# Nanobody mutations at the surface of ferrous iron transport protein A

The nanobody covered a patch of ferrous iron transport protein A from Verrucomicrobiales where strands bearing hydrophobic side chains met loops and short helices, with charged residues around the edge.

Target sequence: MPPALADHRDSGNAMTLNQVKAGCDVQIRVLSGPSCDRLRDLGFCEELRIRKISDGRNLICSICGTRMAISRELADQVFVCPVG

Starting nanobody sequence: QVQLVESGGGLVQAGGSLRLSCAASGITLSEVVNAWYRQDPGKQRALVARIFMDDRTTYDDSVKGRFTISRDNAKNTVHLQMNSLKPEDTAVYYCNAVDLRRKREYWGQGTQVTVSS

Backbone model:
């Protein structure tokens, strides 16, 4: 049995896109907050893999081959888990 | 059957304090991510404070040092201690819970906080 699948009760895995280290690939678990419809319009959805490219004033990420800048407020509404 | 019920709002003088409480039924708050949001008239709800399952906390810059989020696992409640209140803190405050296992979010009904000058 894969250990990563067996340990989703591990509270240390919970994070938002704001908290991810730049250069890391993550998988979207949940969109939660008042801007979820806007996030879906931008192409964010559950189980999608995305890459955080930079961690500045605006967060830069790559989604479906497209780079985009999103606010810290929007990034706090994207709950993720690390991929590797 | 998940229900979040806020309490503790009201009218307070600037410089005063309030403690908001959010009681949960149908979920165990220690297993979810908890947050407080607030909504100014005519605006979208904005994140105020968040507490993760491992007790990590994050705060909006405008409330750092004045507000404290905490969770009482025995009572299944989450709280927002609001000190040094300012008129711009006037808003409806909402309790939020995000269940990452079930991929669901829950909101309470909101409680009004009014800070008079």
């Amino acid at each position: 049995m894969p250990p990563a699948l067996a340990d989703h009760r591990d509270s240390g895995n919970a994070m938002t896109l704001n908290q991810v280290k730049a250069g890391c690939d993550v998988q979207i678990r949940v969109l939660s907050g008042p801007s979820c419809d806007r996030l879906r319009d931008l192409g964010f959805c559950e189980e999608l893999r995305i890459r955080k490219i930079s961690d500045g004033r605006n967060l830069i990420c790559s989604i479906c081959g497209t780079r985009m800048a999103i606010s810290r407020e929007l990034a706090d509404q994207v709950f993720v888990c690390p991929v590797g | 059957q998940v229900q979040l019920v806020e309490s503790g709002g009201g009218l307070v003088q600037a410089g005063g304090s309030l403690r908001l409480s959010c009681a949960a039924s149908g979920i165990t708050l220690s297993e979810v991510v908890n947050a407080w949001y607030r909504q100014d008239p005519g605006k979208q709800r904005a994140l105020v404070a968040r507490i993760f399952m491992d007790d990590r906390t994050t705060y909006d810059d405008s409330v750092k040092g004045r507000f404290t989020i905490s969770r009482d696992n025995a009572k299944n409640t989450v709280h927002l201690q609001m000190n040094s209140l300012k008129p711009e803190d006037t808003a409806v405050y909402y309790c939020n819970a995000v269940d990452l296992r079930r991929k669901r979010e829950y909101w309470g009904q909101g409680t009004q906080v009014t800070v008079s000058s």

All structures were predicted, and every statement about binding came from computed assessments of their interfaces, not from measurement. Numbering ran sequentially along each chain, without an antibody scheme.

In the starting model, CDR1 touched target Phe79, CDR2 lay mainly along target Ser11 to Gln19, and CDR3 covered target Val30 and its neighbours. Framework residues met target Gly33, Pro34 and Asp76. Each variant was compared with the baseline, the best design up to that point.

## 1. F52G

Phe52, in the binder's CDR2, rested against target Ala14, Met15 and Gln19. Replacing it with glycine was predicted to weaken binding. The complex could no longer be modelled with confidence, probably because glycine offered no side chain to cover this patch.

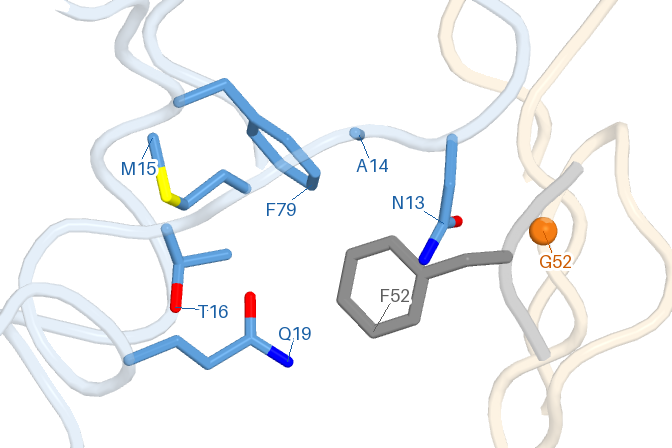
F52G near target Ala14, Met15 and Gln19, with the old side chain gray, the new residue orange and target residues blue. Here and below, any dashes link polar atoms that lie close in one sampled model; some don't hold up in repeat predictions, and the text doesn't count them.

## 2. T58S, L100R, R101L

Binder Thr58 (CDR2) grazed target Gln19. In CDR3, Leu100 lay against target Ala14, Val30 and Phe79, while Arg101 had no stable partner. Together, the mutations were predicted to weaken binding sharply, and no reliable pose emerged. Placing arginine's charge in a hydrophobic site was a plausible cause, although it was not tested alone.

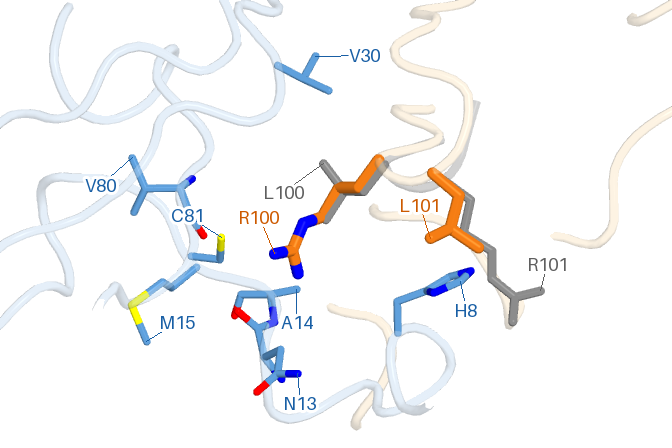
L100R and R101L, overlaid on the baseline pose, near target Ala14, Val30 and Val80.

## 3. F52L, R56T, T58N

These mutations replaced three CDR2 residues: Phe52 on the target's Ala14 patch, Arg56, which hydrogen-bonded to that alanine's backbone, and Thr58 beside target Gln19. The variant was predicted to weaken binding greatly, and its placement was uncertain. Loss of the aromatic ring, the long hydrogen-bond donor or both could have been responsible.

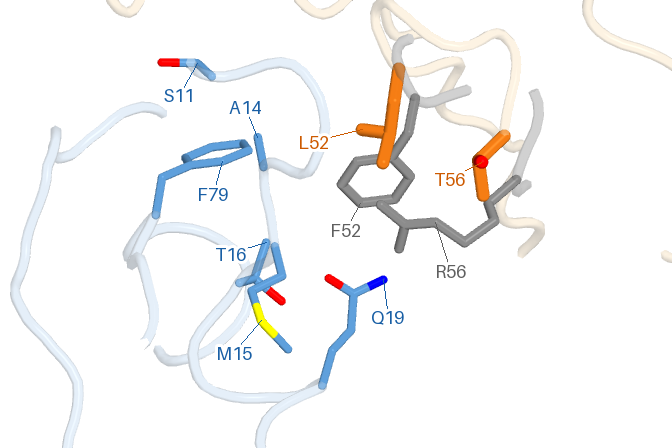
F52L and R56T near target Ala14, Met15 and Gln19.

## 4. R101K

Arg101 in the binder's CDR3 made no lasting contact with the target. Lysine was predicted to leave binding essentially unchanged. It brushed target Arg29, and binder Met53 lost contact with target Ser11. Keeping the charge at a peripheral position apparently mattered little, and the starting design remained the baseline.

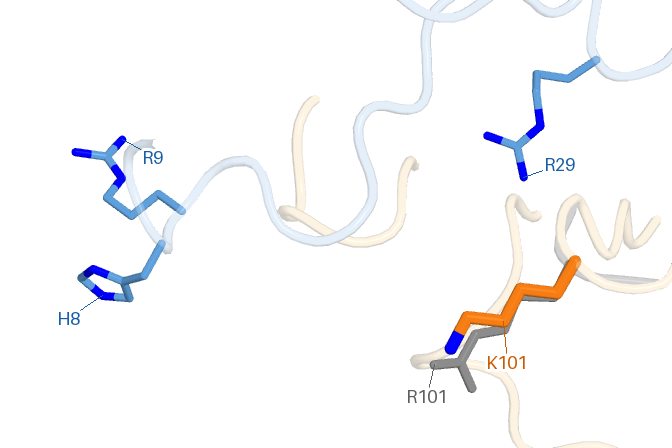
R101K near target His8, Arg9 and Arg29.

## 5. R50T, V98A, L100W

Binder Arg50 (CDR2) hydrogen-bonded to the backbone of target Asp76 and leaned on Phe79. In CDR3, Val98 contacted target Val30, Ser32 and Phe79, and Leu100 contacted target Ala14, Val30 and Phe79. The combination was predicted to strengthen binding and became the baseline.

Trp100 kept the leucine's partners and extended to target Ser11, Arg29, Val80 and Cys81. Ala98 retained only light contact, and Thr50 had no steady partner. Binder Asn96 gained a hydrogen bond to target Ser32, while binder Lys103 left target Val30. The broad indole ring may have covered the strands more fully, with the smaller residues making room, but their contributions were not separated.

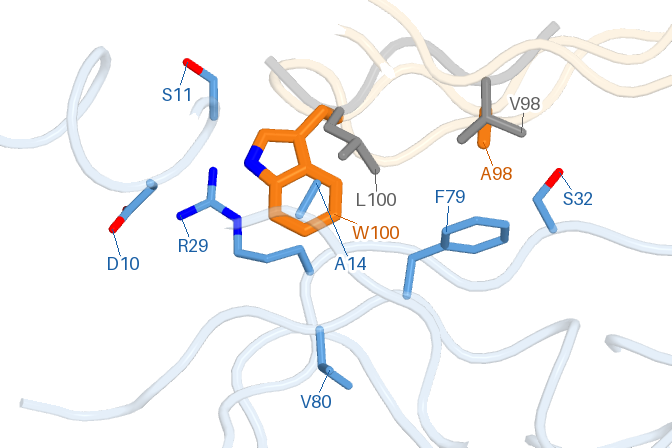
L100W and V98A near target Ala14, Arg29, Ser32, Phe79 and Val80.

## 6. D99A

Asp99, in the binder's CDR3, made only glancing contact with target Val30. Its mutation to alanine was predicted to weaken binding substantially. Ala99 had no stable partner, binder Lys103 gained contact with target Arg29 and lost Glu46, and binder Phe52 lost target Gln19. These shifts did not readily explain so large an effect; the aspartate may have helped shape a loop rich in positive charge.

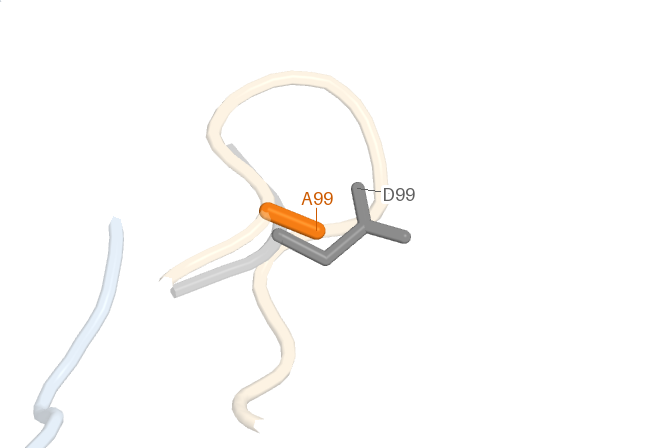
D99A, with no target residue close enough to be drawn.

## 7. D54T, N96D, R101L

Binder Asp54 (CDR2) skimmed target Gly12, Asn96 (CDR3) hydrogen-bonded to target Ser32, and Arg101 was largely free of the target. A large weakening of binding was predicted, with no dependable pose. Aspartate at 96 would have removed a hydrogen-bond donor and added charge near binder Glu105, although either other mutation could have contributed.

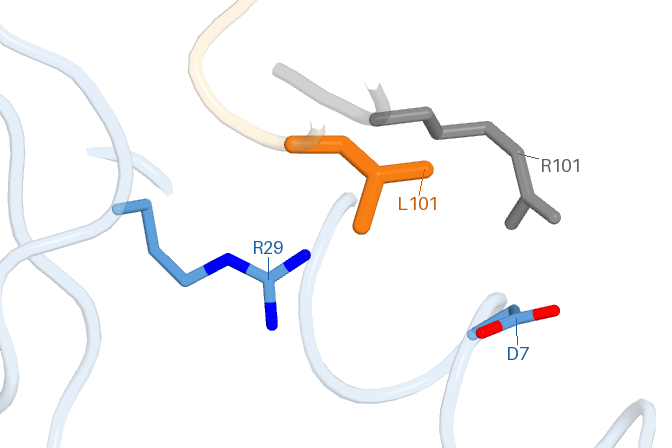
R101L, overlaid on the baseline pose, near target Asp7 and Arg29.

## 8. E105Y

Glu105, in the binder's CDR3, sat against target Ser32 and hydrogen-bonded to both that serine and the backbone of Gly33. Tyrosine alone was predicted to weaken binding severely, leaving the binder's position unresolved. A compact carboxylate can accept hydrogen bonds from adjacent loop residues, an arrangement the bulky phenol probably could not reproduce.

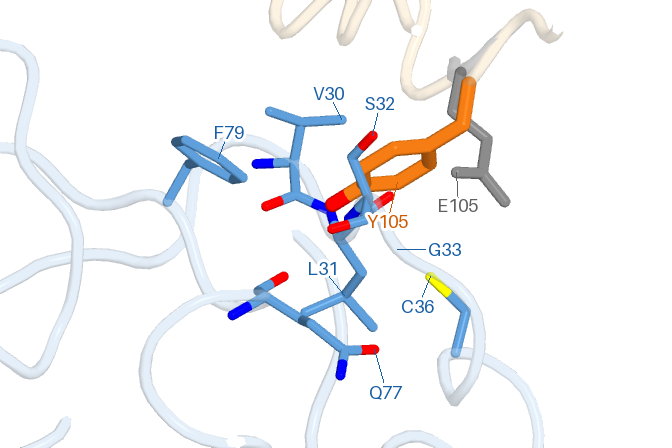
E105Y, overlaid on the baseline pose, near target Leu31, Ser32 and Gly33.

## 9. E31R, F52Q, W100L

Binder Glu31 (CDR1) had no regular target partner. Phe52 now contacted target Ala14, Met15, Thr16, Gln19 and Phe79, and Trp100 spanned the surface from target Ser11 to the Phe79 strand. These mutations were predicted to weaken binding considerably, and no trustworthy complex resulted. Removing both aromatic rings likely cost much of the hydrophobic packing, though the charge reversal was not assessed separately.

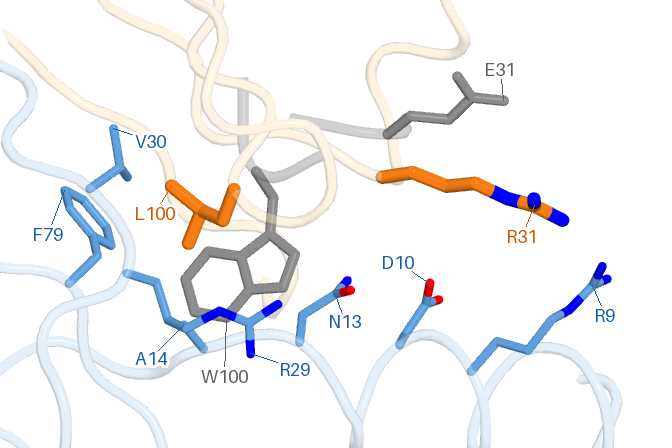
W100L and E31R near target Ala14, Arg29, Val30 and Phe79.

## 10. F52H, R101S, K103E

Alongside Phe52 on the target's Ala14 patch, this variant altered the CDR3 residues Arg101, which lacked a steady partner, and Lys103. The lysine lay against target Glu46 and Glu47 and formed a salt bridge with the latter. Binding was predicted to weaken greatly, and the pose was unreliable. Glutamate at 103 would have faced like charges, while histidine made position 52 more polar.

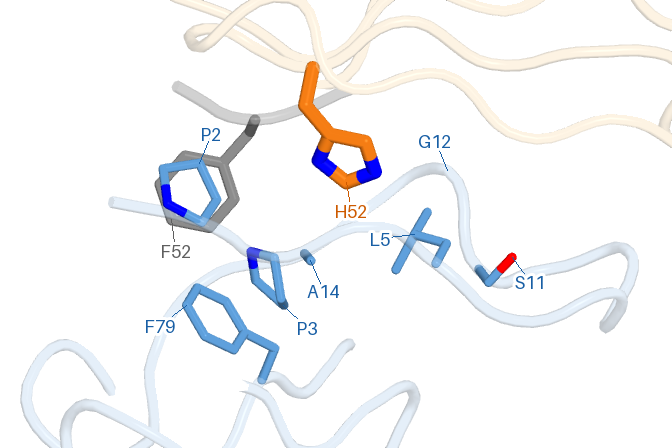
F52H near target Ser11, Gly12, Ala14 and Phe79.

## 11. F52H

Here only binder Phe52 changed, at its site between the target's Ala14 loop and Phe79. The mutation was predicted to weaken binding strongly, again without a credible pose. Histidine was therefore sufficient for a large loss without the CDR3 changes of variant 10. The site appeared to need the size and nonpolar face of a phenyl ring, beyond aromaticity alone.

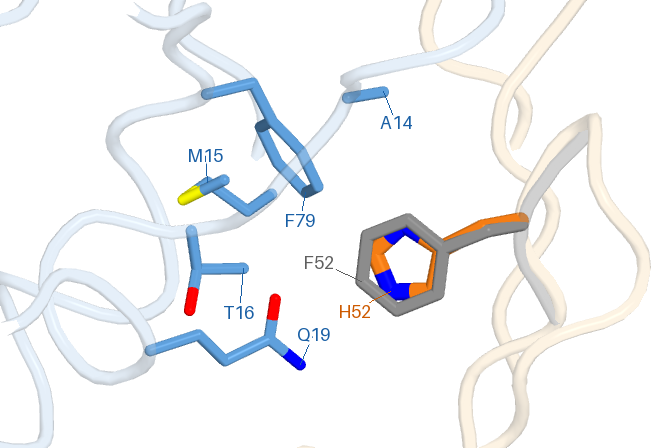
F52H, overlaid on the baseline pose, near target Ala14, Met15 and Phe79.

## 12. V33I

Val33, in the binder's CDR1, rested on target Phe79. Isoleucine was predicted to strengthen binding, and this mutation joined R50T, V98A and L100W in the baseline. Ile33 kept the same partner, while binder Phe52 lost contact with target Thr16 and Gln19. No new partner explained the gain, but the extra carbon may have fitted more closely against the target's ring.

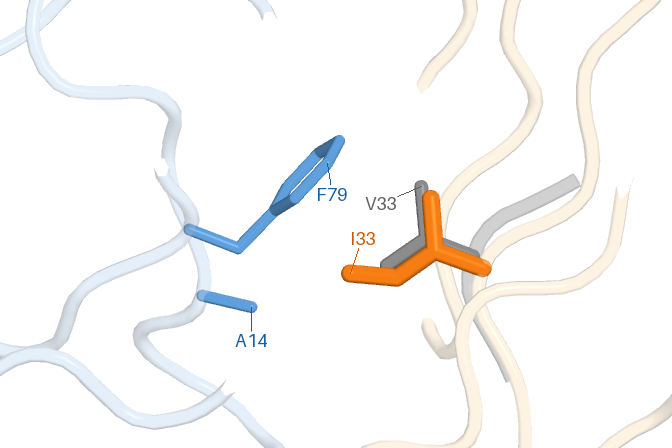
V33I near target Ala14 and Phe79.

## 13. F52M, D54G, T58I

In CDR2, Phe52 contacted target Ala14, Met15 and Phe79, while Asp54 and Thr58 lightly touched target Gly12 and Gln19, respectively. This set was predicted to weaken binding markedly and gave no convincing pose. Methionine kept the hydrophobicity but lacked a rigid, flat face, and glycine may have loosened the loop; neither effect was isolated.

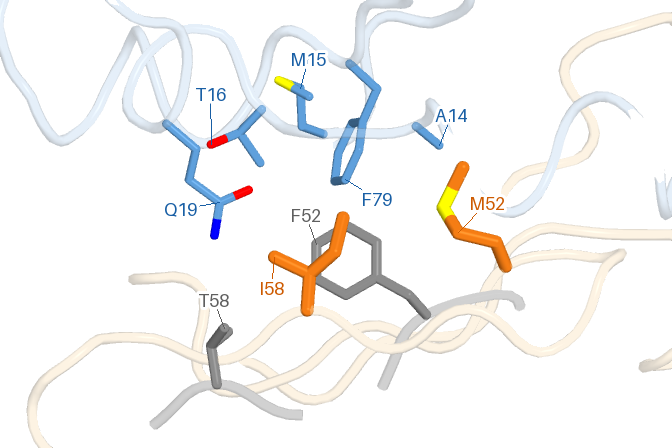
F52M and T58I near target Ala14, Met15, Gln19 and Phe79.

## 14. M53R

Met53, in the binder's CDR2, lay against target Ser11. With arginine in its place, binding was predicted to weaken sharply, and the binder could not be placed reliably. So modest a contact did not clearly account for the loss. A long, charged side chain may have fitted poorly against the target's short helix, despite the neighbouring Asp10.

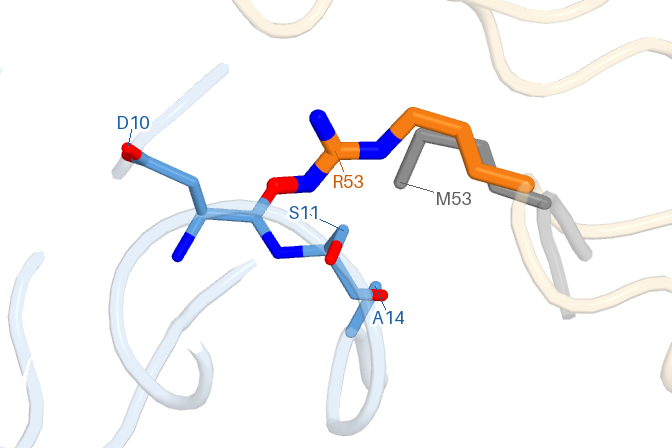
M53R near target Asp10, Ser11 and Ala14.

## 15. R56T, R104Q, E105K

Binder Arg56 hydrogen-bonded to the backbone of target Ala14, Arg104 (CDR3) grazed target Val30, and Glu105 hydrogen-bonded to target Ser32 and Gly33. The mutations were predicted to weaken binding drastically, with no well-defined pose. Threonine was probably too short to replace the arginine, and lysine could not accept the glutamate's hydrogen bonds. Both polar anchors may thus have been lost together.

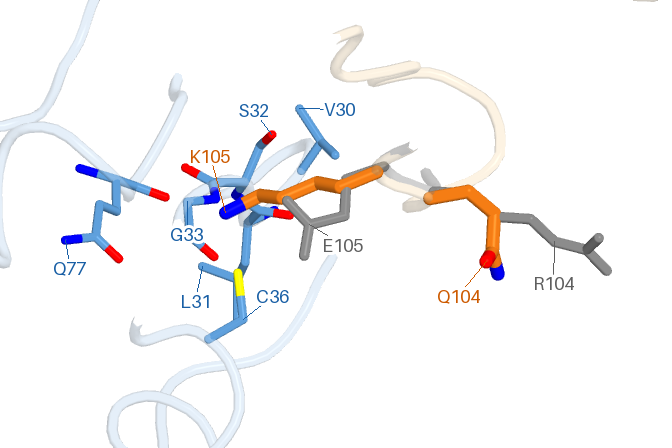
E105K and R104Q, overlaid on the baseline pose, near target Val30, Ser32 and Gly33.

## 16. T28I, M53E, W100L

Binder Thr28 (CDR1) had no consistent target contact, and Met53 touched target Ser11. Trp100 now covered target Asp10, Ala14, Arg29, Phe79, Val80 and Cys81. The variant was predicted to weaken binding. Ile28 also lacked a steady partner, Glu53 only skimmed target Ser11, and Leu100 reached just target Arg29 and Val30. The smaller footprint at 100 was a likely contributor, as was placing a negative charge near target Asp10.

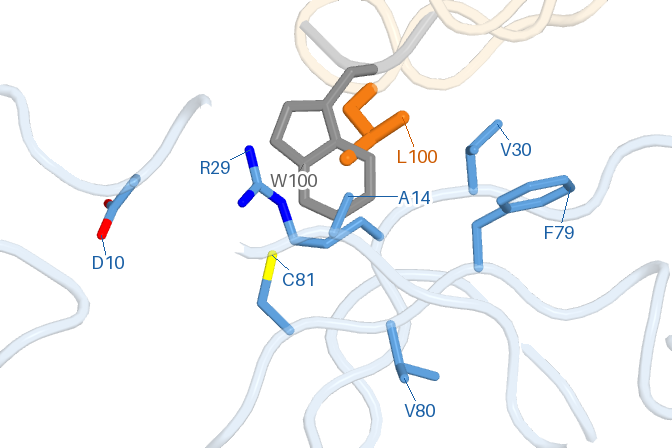
W100L near target Asp10, Arg29, Val30, Phe79 and Cys81.

## 17. T50R, A98V, W100L

These mutations reversed variant 5 while retaining Ile33. Binder Thr50 had no stable partner, Ala98 contacted target Val30 and Phe79, and Trp100 held its broad footprint. The reversal was predicted to weaken binding substantially.

Arg50 regained its hydrogen bond to the backbone of target Asp76 and its contact with Phe79. Val98 touched target Val30, Ser32 and Phe79, but Leu100 reached only Val30 and Phe79. Elsewhere, binder Leu47 lost target Asp76, Phe52 lost target Phe79, and Asn96 lost its hydrogen bond to target Ser32. The restored contacts apparently could not compensate, which supported the variant 5 mutations as a group.

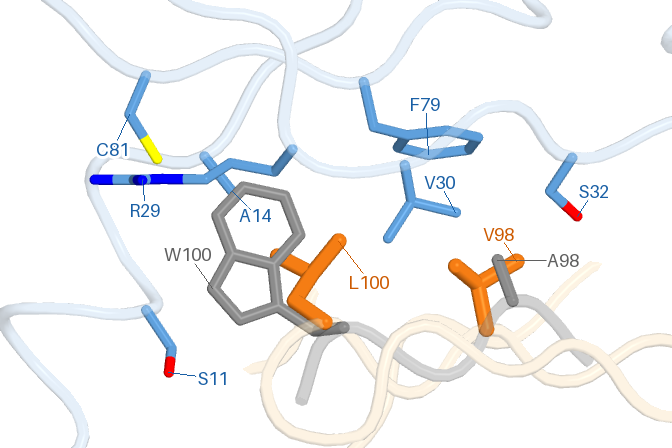
W100L and A98V near target Arg29, Val30, Ser32 and Phe79.

## 18. F52W, D54W, A98G

Binder Phe52 lay against target Ala14, Met15 and Phe79, Asp54 brushed target Gly12, and Ala98 contacted target Val30 and Phe79. The variant was predicted to weaken binding severely, and its pose remained uncertain. Two tryptophans may have overcrowded CDR2, while glycine removed a methyl group from the hydrophobic centre.

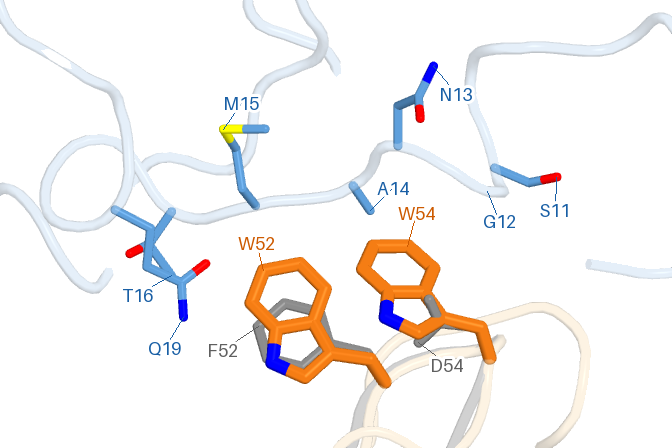
F52W and D54W, overlaid on the baseline pose, near target Gly12, Ala14 and Met15.

## Final design

The best design was variant 12, carrying V33I, R50T, V98A and L100W. It was predicted to bind far more strongly than the starting nanobody, although its interface was modelled with only moderate confidence.

Final nanobody sequence: QVQLVESGGGLVQAGGSLRLSCAASGITLSEVINAWYRQDPGKQRALVATIFMDDRTTYDDSVKGRFTISRDNAKNTVHLQMNSLKPEDTAVYYCNAADWRRKREYWGQGTQVTVSS

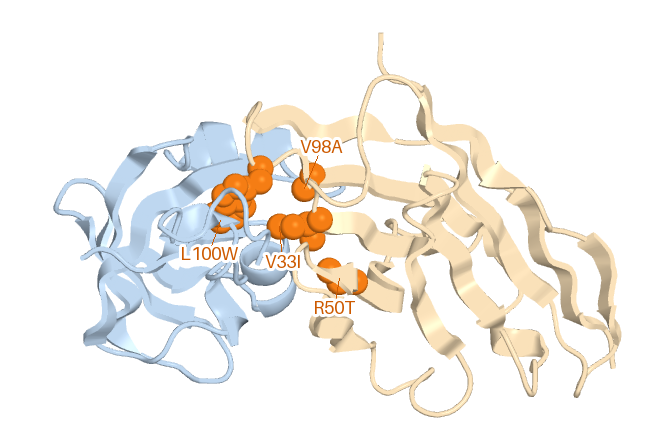
The final complex, with the target pale blue, the binder pale orange and the side chains that differ from the start as orange spheres.

## What the predictions favored

The predictions favored close hydrophobic packing around target Phe79. On the binder, this meant isoleucine at 33, phenylalanine at 52 against target Ala14 and Met15, and tryptophan at 100 across the target's strands. The tryptophan was favored together with small residues at 50 and 98, and its effect was never isolated.

Polar contacts bordered this core. Binder Glu105 accepted hydrogen bonds from target Ser32 and Gly33 and had the most direct support. Binder Asn96 to target Ser32, Arg56 to the target's Ala14 backbone, and Lys103 to target Glu47 also appeared worth keeping, though they were mutated only in combinations. Framework residues Tyr37, Arg45, Leu47 and Trp107 supplied further packing but went untested.

The predictions argued against replacing binder Phe52, putting charge at 53, or exchanging Glu105 for a bulky or positive residue. They also disfavored removing Asp99, showing that a residue with little direct target contact could still matter.